The target is the bacterial probable cold shock protein Y4CH: MASGTVKWFNSTKGFGFIAPDDGSPDVFVHISAVERAGLSTLKEGQKVSFEATQDRRSGKTSADNLRAL

The starting binder is an antibody Fv: VH: QVQLVQSGAEVKKPGASVKVSCKASGYNLFYLLIHWVRQAPGQGLEWMGRISLYMDYTKYAPRLQDRVTMTRDTSTSTVYMELSSLRSEDTAVYYCARPTDDPEDDGGGLAYWGQGTTVTVSS VL: DVVMTQSPLSLPVTLGQPASISCKSSQSLVDDKGNNYLNWFQQRPGQSPRRLIYKGSDRVSGVPDRFSGSGSGTDFTLKISRVEAEDVGVYYCMQILQVPFTFGQGTRLEIK

A model of the two together, with the target as the first chain:
Amino acid sequence: MASGTVKWFNSTKGFGFIAPDDGSPDVFVHISAVERAGLSTLKEGQKVSFEATQDRRSGKTSADNLRAL
Amino acid sequence: QVQLVQSGAEVKKPGASVKVSCKASGYNLFYLLIHWVRQAPGQGLEWMGRISLYMDYTKYAPRLQDRVTMTRDTSTSTVYMELSSLRSEDTAVYYCARPTDDPEDDGGGLAYWGQGTTVTVSS
Amino acid sequence: DVVMTQSPLSLPVTLGQPASISCKSSQSLVDDKGNNYLNWFQQRPGQSPRRLIYKGSDRVSGVPDRFSGSGSGTDFTLKISRVEAEDVGVYYCMQILQVPFTFGQGTRLEIK
């Protein structure tokens, strides 16, 4: 589990990025993960906890198991 | 060249279903959503919902969620919108549309539109 | 749902004269960063909608500079500084703040 701040999220495009608190590279987040967490969207500056997981289809690391902090 | 090419016009009777296709060509970001919007004759625009071509994700407008189903075929880069239990008020032009992936256009919105598919529901 | 209300619904204009279209939302469309979740579209006769303005005031690349958007929060305006014959069509505002996304009723611009 990691924590970070939403850098940006665009619900029309369906994705955005989280800046981890530890300074590691930005982590991709898709709207599907946002909705699995019971959220309708994310806002710039929002604090979240998340798991960085590898998406099997794309091979990209993305945020899942999101929780608003 | 980004293009959204839709299937041809349909004439249906009340109570039937219609399935409209939208094939995306040109470049696509794996993550972008394709939206569906309809326009009744002489009327305004109504957002129906959205689907990801490559992710397992759909979202429907609440007013239509009991009758609309959106599906995809990733091998042909095609999304489908199916509307069931058709009524005369479902007569409309149906559009697929998507946002741009241009990072300078960060406001979202529906930048690219298909040519539209006319669906006529008549008894 | 967010209700979008346009006025006027019909707008006859003399060529070369300005035009102004109002769009009002039932809820504020601006976030804490000052971003407005409001787009403007043009639909020429027989064509698909074309996006003109995003974020309330930012002109889409390739849209003539005679088109401008202004306003914030709940009140938005699209202006055409000098109407040309090609501007005939219906203009829509659209909010993208929350699902379901909603449009204004449309404003039909005609040359008189």

In the starting model, the VH loops surround target Thr12 and Lys13 and reach across Phe15, Phe28 and His30 to a helix bearing Glu35. Binder residues are marked VH or VL, unmarked residues belong to the target, and numbering is sequential along each chain. All structures and verdicts here come from computation, not from measurements of binding.

What happens with VH p.Tyr57Asp, which replaces a CDR-H2 ring that rests against His30, Ile31, Ser32 and Glu35 and hydrogen-bonds to Glu35?

Result: The design is far inferior to the start by the score, and its pose cannot be modelled reliably. Aspartate probably covers too little surface and brings a negative charge near Glu35.

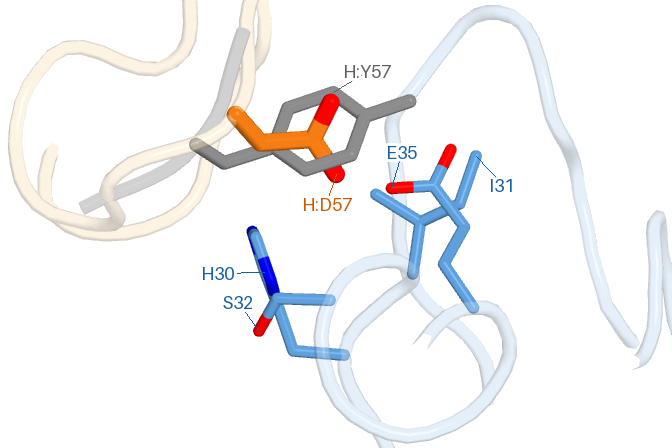
VH p.Tyr57Asp beside His30, Ile31, Ser32 and Glu35, with the old side chain gray, the new one orange and target residues blue. These views use one predicted model apiece and draw its polar contacts as dashes; only those that persist from model to model count as bonds in the text.

How does VH p.Gly108Ser/VL p.Lys33Arg fare? VH Gly108 in CDR-H3 grazes Asn10 and Thr12, while VL Lys33 in CDR-L1 lies against Glu44.

Result: The predicted effect is roughly neutral, so the start remains the current lead. VL Arg33 forms a salt bridge with Glu44 and bonds to its backbone, but hydrogen bonds lost at Lys60 and Lys13 may offset this.

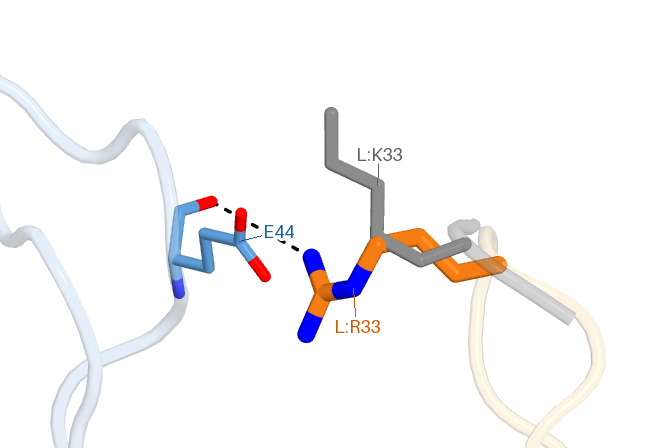
VL p.Lys33Arg beside Glu44.

What follows from VH p.Pro103Leu, at a CDR-H3 proline with no lasting target contact?

Result: This design is superior by the score and becomes the current lead. VH Leu103 settles against Phe15 and Phe17, and VH Asp102 gains a salt bridge to Lys13. Leucine suits exposed aromatic rings, and removing proline may also let the loop rearrange.

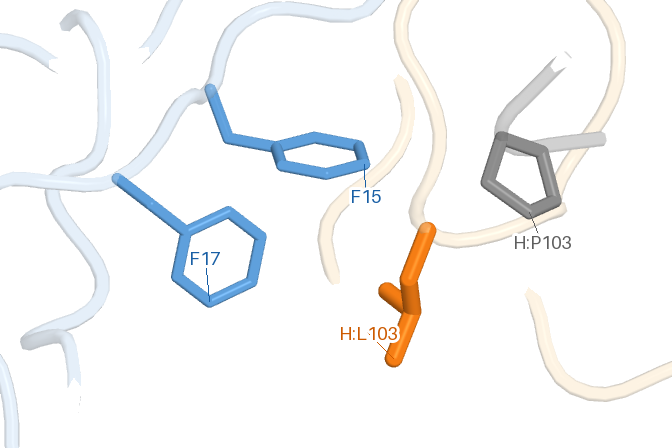
VH p.Pro103Leu near Phe15 and Phe17, with the old binder laid onto the new pose.

What about VH p.Thr100Trp/VL p.Ile96Thr? VH Thr100 in CDR-H3 hydrogen-bonds to Lys13, and VL Ile96 in CDR-L3 leans on Thr12.

Result: The predicted effect is negative. VH Trp100 bonds to Lys13 through its backbone, while VL Thr96 only skims Ser11 and Thr12. Looser packing around Thr12 may contribute, though neither change is isolated.

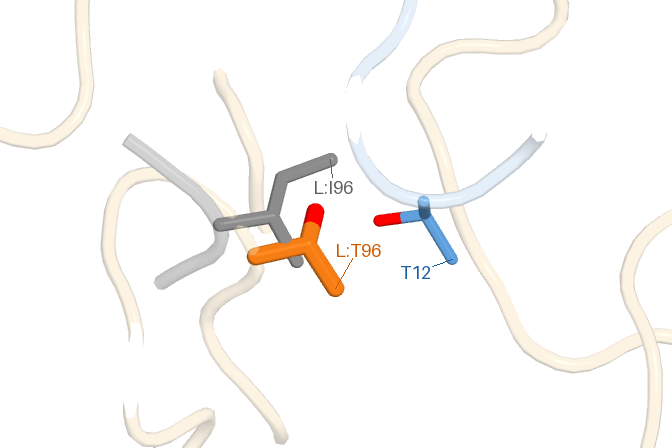
VL p.Ile96Thr beside Thr12.

How does VH p.Gly108Ala compare, adding a methyl group where glycine brushes Asn10 and Thr12?

Result: It is inferior by the score. Alanine makes the same faint contacts, but the salt bridge from VH Asp102 to Lys13 disappears, perhaps through a shift in the loop.

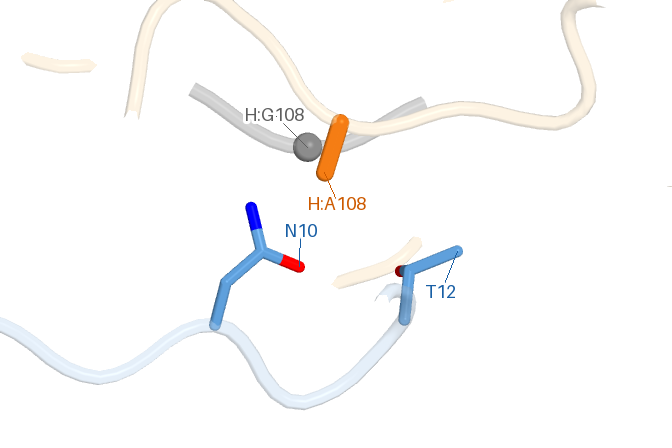
VH p.Gly108Ala near Asn10 and Thr12.

What does VH p.Thr100Trp/VH p.Leu103Met do, given that the threonine bonds to Lys13 and the leucine covers Phe15 and Phe17?

Result: The design is about level by the score, and the current lead stays. VH Trp100 hardly reaches Lys13, while VH Met103 lies on Phe15 and Phe28, plausibly preserving hydrophobic cover.

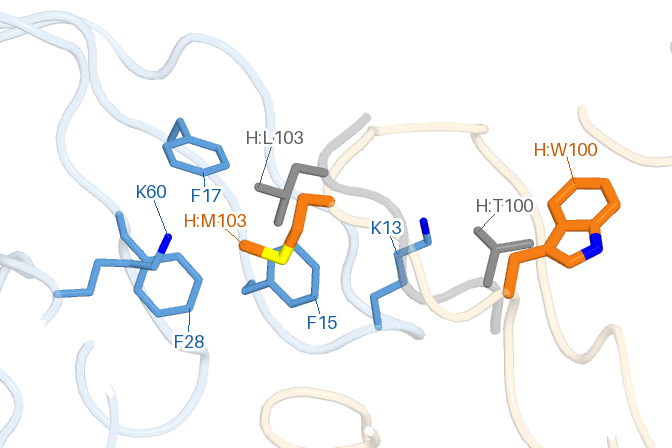
VH p.Thr100Trp/VH p.Leu103Met among Lys13, Phe15, Phe17, Phe28 and Lys60.

What comes of VH p.Met55Pro, where a flexible CDR-H2 side chain rests on His30?

Result: The predicted effect is positive, and the change is carried forward. Proline keeps the His30 contact, and VH Arg72 no longer sits close to the like-charged Arg57. A compact ring that restricts the backbone may hold this loop in a suitable shape.

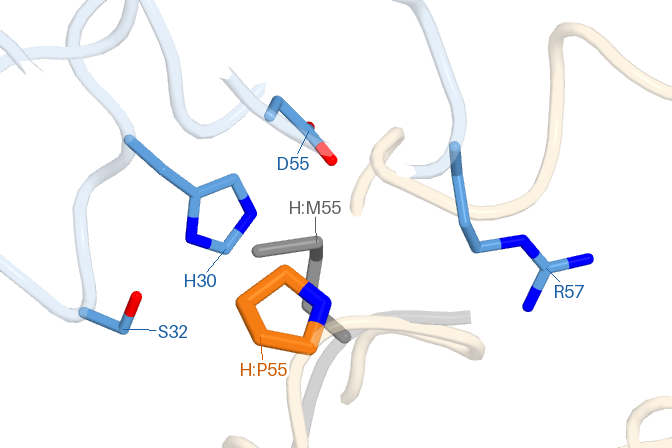
VH p.Met55Pro with His30, Ser32, Asp55 and Arg57.

Where does VH p.Pro55Leu/VL p.Tyr37Met land? The proline sits against His30, and VL Tyr37 in CDR-L1 just reaches Lys43.

Result: By the score, the pair is inferior. VH Leu55 still meets His30, VL Met37 makes no stable contact, and CDR-H1 loses some contacts with Thr12, Lys13 and His30. Losing proline's constraint could explain this, but the VL change may share responsibility.

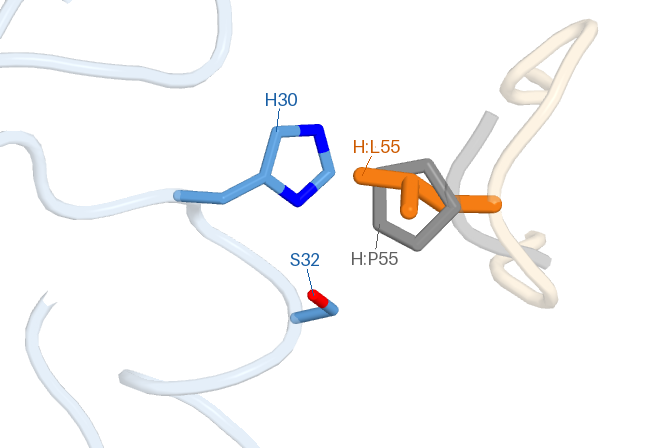
VH p.Pro55Leu beside His30 and Ser32.

What is the effect of VL p.Leu97Arg, at a CDR-L3 leucine in glancing contact with Lys43?

Result: The predicted effect is about neutral, and the change is not kept. Arginine finds no consistent partner. Several contacts with Thr12 fade elsewhere, so the contacts alone do not explain the tie.

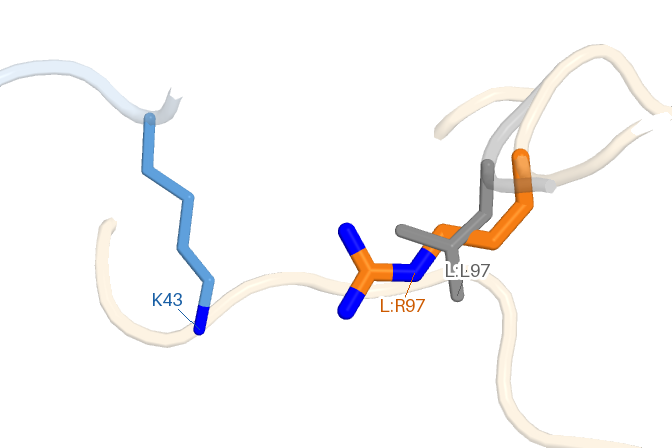
VL p.Leu97Arg near Lys43.

How about VH p.Tyr27Glu/VH p.Pro55Asn? The CDR-H1 tyrosine has no regular target partner, whereas the proline touches His30.

Result: The predicted effect is strongly negative. VH Asn55 trades His30 packing for a hydrogen bond to Ser32, and VH Glu27 stays out of the interface. Either change might disturb the shape of its loop.

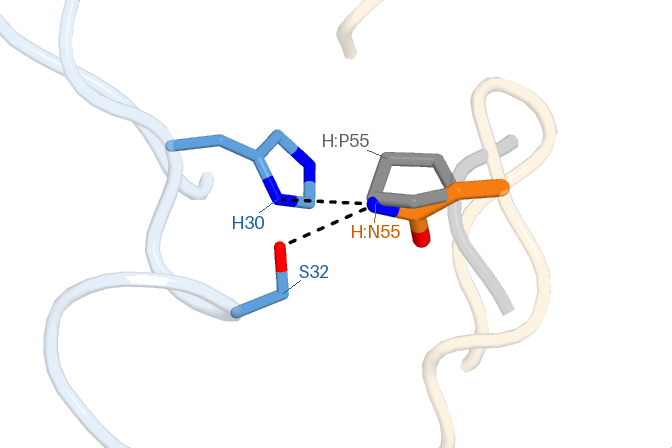
VH p.Pro55Asn beside His30 and Ser32.

What happens with VH p.Leu32Met/VH p.Thr100Asp? The CDR-H1 leucine flanks Lys13, to which the threonine bonds through both backbone and side chain.

Result: Superior by the score, this pair joins the current lead. VH Met32 still flanks Lys13, while VH Asp100 scarcely touches it. The backbones of VH Asp101 and VH Leu103 now bond to Lys13, the latter also to Asn10, as VH Asp102 loses its bond and salt bridge to Lys13. The gain may reflect a reseated CDR-H3 more than direct charge pairing, and neither change can take sole credit.

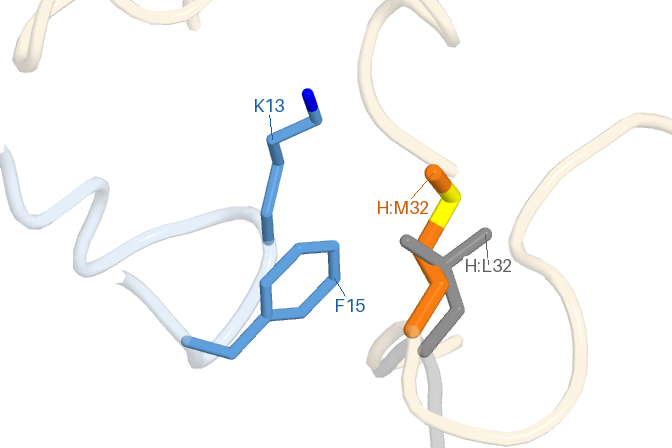
VH p.Leu32Met near Lys13 and Phe15.

How does VH p.Leu110Trp fare, enlarging a CDR-H3 residue that presses against Thr12?

Result: The design is inferior by the score. Tryptophan keeps that contact, but VH Pro99 loses its packing with Thr12, VH Met32 with Lys13, and VH Tyr31 with Phe15. The bulky ring probably displaces its neighbours, outweighing a new salt bridge from VH Asp100 to Lys13.

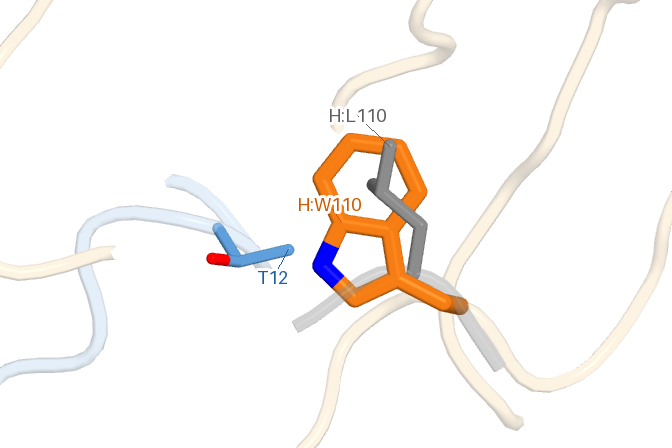
VH p.Leu110Trp beside Thr12.

What does VH p.Pro55Phe bring, putting an aromatic ring where proline meets His30?

Result: It is far inferior by the score. Phenylalanine reaches both Phe28 and His30, yet VH Tyr31 loses hydrogen bonds to His30 and Ser58. This single change suggests that compactness and loop shape count for more here than added surface.

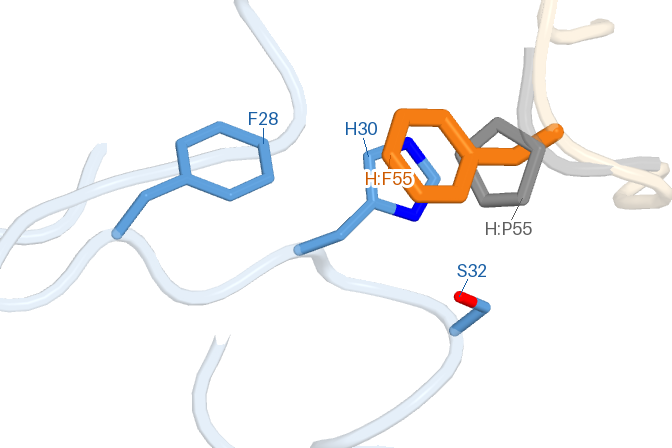
VH p.Pro55Phe with Phe28, His30 and Ser32.

And VH p.Pro55Asp/VH p.Asp102Thr, replacing the proline on His30 and a CDR-H3 aspartate that now only grazes Lys13?

Result: A large negative effect is predicted. VH Asp55 bonds to Ser32 and VH Thr102 to Lys13, but neither VH Asp55 nor VH Tyr57 lies against His30. The resemblance to the asparagine design points toward VH position 55, without isolating it.

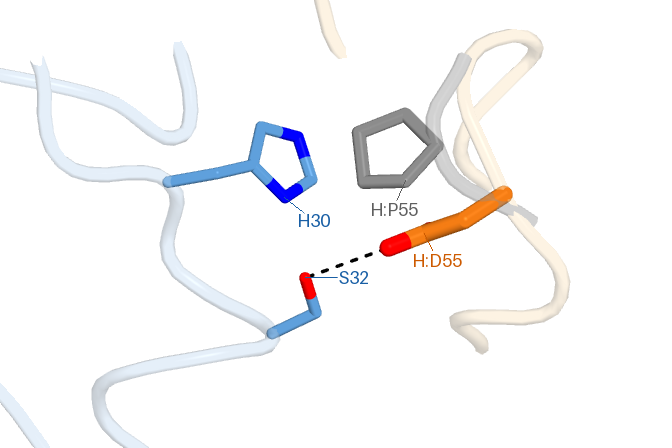
VH p.Pro55Asp beside His30 and Ser32.

What follows from VH p.Met32Ala/VH p.Glu104Tyr? The methionine lies along Lys13, and the CDR-H3 glutamate both rests on Trp8 and hydrogen-bonds to it.

Result: By the score, this design is far inferior. VH Ala32 merely brushes Lys13 and Phe15, and VH Tyr104 only skims Trp8 and Lys13. Alanine seems too short, and tyrosine does not reproduce glutamate's contacts; either loss could dominate.

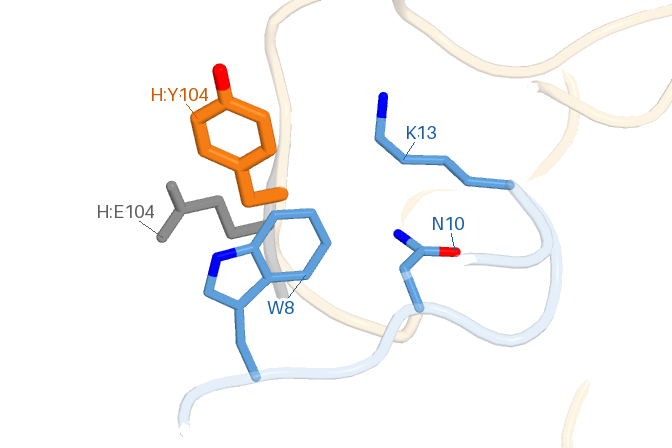
VH p.Glu104Tyr near Trp8, Asn10 and Lys13.

The best design overall, far superior to the start by the score and with a confidently modelled interface, carries VH p.Leu32Met/VH p.Met55Pro/VH p.Thr100Asp/VH p.Pro103Leu: VH: QVQLVQSGAEVKKPGASVKVSCKASGYNLFYMLIHWVRQAPGQGLEWMGRISLYPDYTKYAPRLQDRVTMTRDTSTSTVYMELSSLRSEDTAVYYCARPDDDLEDDGGGLAYWGQGTTVTVSS VL: DVVMTQSPLSLPVTLGQPASISCKSSQSLVDDKGNNYLNWFQQRPGQSPRRLIYKGSDRVSGVPDRFSGSGSGTDFTLKISRVEAEDVGVYYCMQILQVPFTFGQGTRLEIK

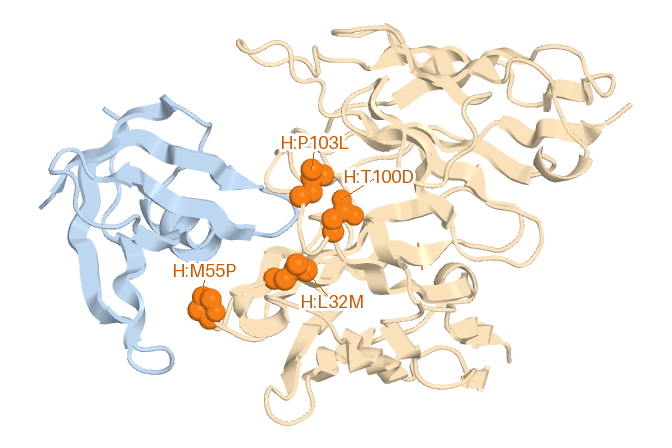
The whole final complex, with the target pale blue, the binder pale orange and side chains that differ from the start as orange spheres.

The predictions favor a binder that encloses Thr12 and Lys13 with moderately sized, mostly nonpolar side chains: VH Met32, VH Leu33, VH His35, VH Pro99 and VH Leu110. CDR-H3 adds backbone hydrogen bonds to Asn10 and Lys13, and VH Glu104 engages Trp8. Leucine is preferred to proline at VH position 103, although in the final model its main contacts are through the backbone. VH Met32 and VH Asp100 are supported as a pair.

Across the rest of the site, the models favor aromatic VH Tyr31 over Phe15 and Phe28, compact VH Pro55 against His30, and VH Tyr57 along the helix, where it joins positively charged VH Arg50 in holding Glu35. They argue against aspartate at VH position 57, alanine at VH position 108, tryptophan at VH position 110, and bulky or polar replacements for VH Pro55. An extra salt bridge or hydrogen bond brings no assured predicted gain when existing contacts give way to it.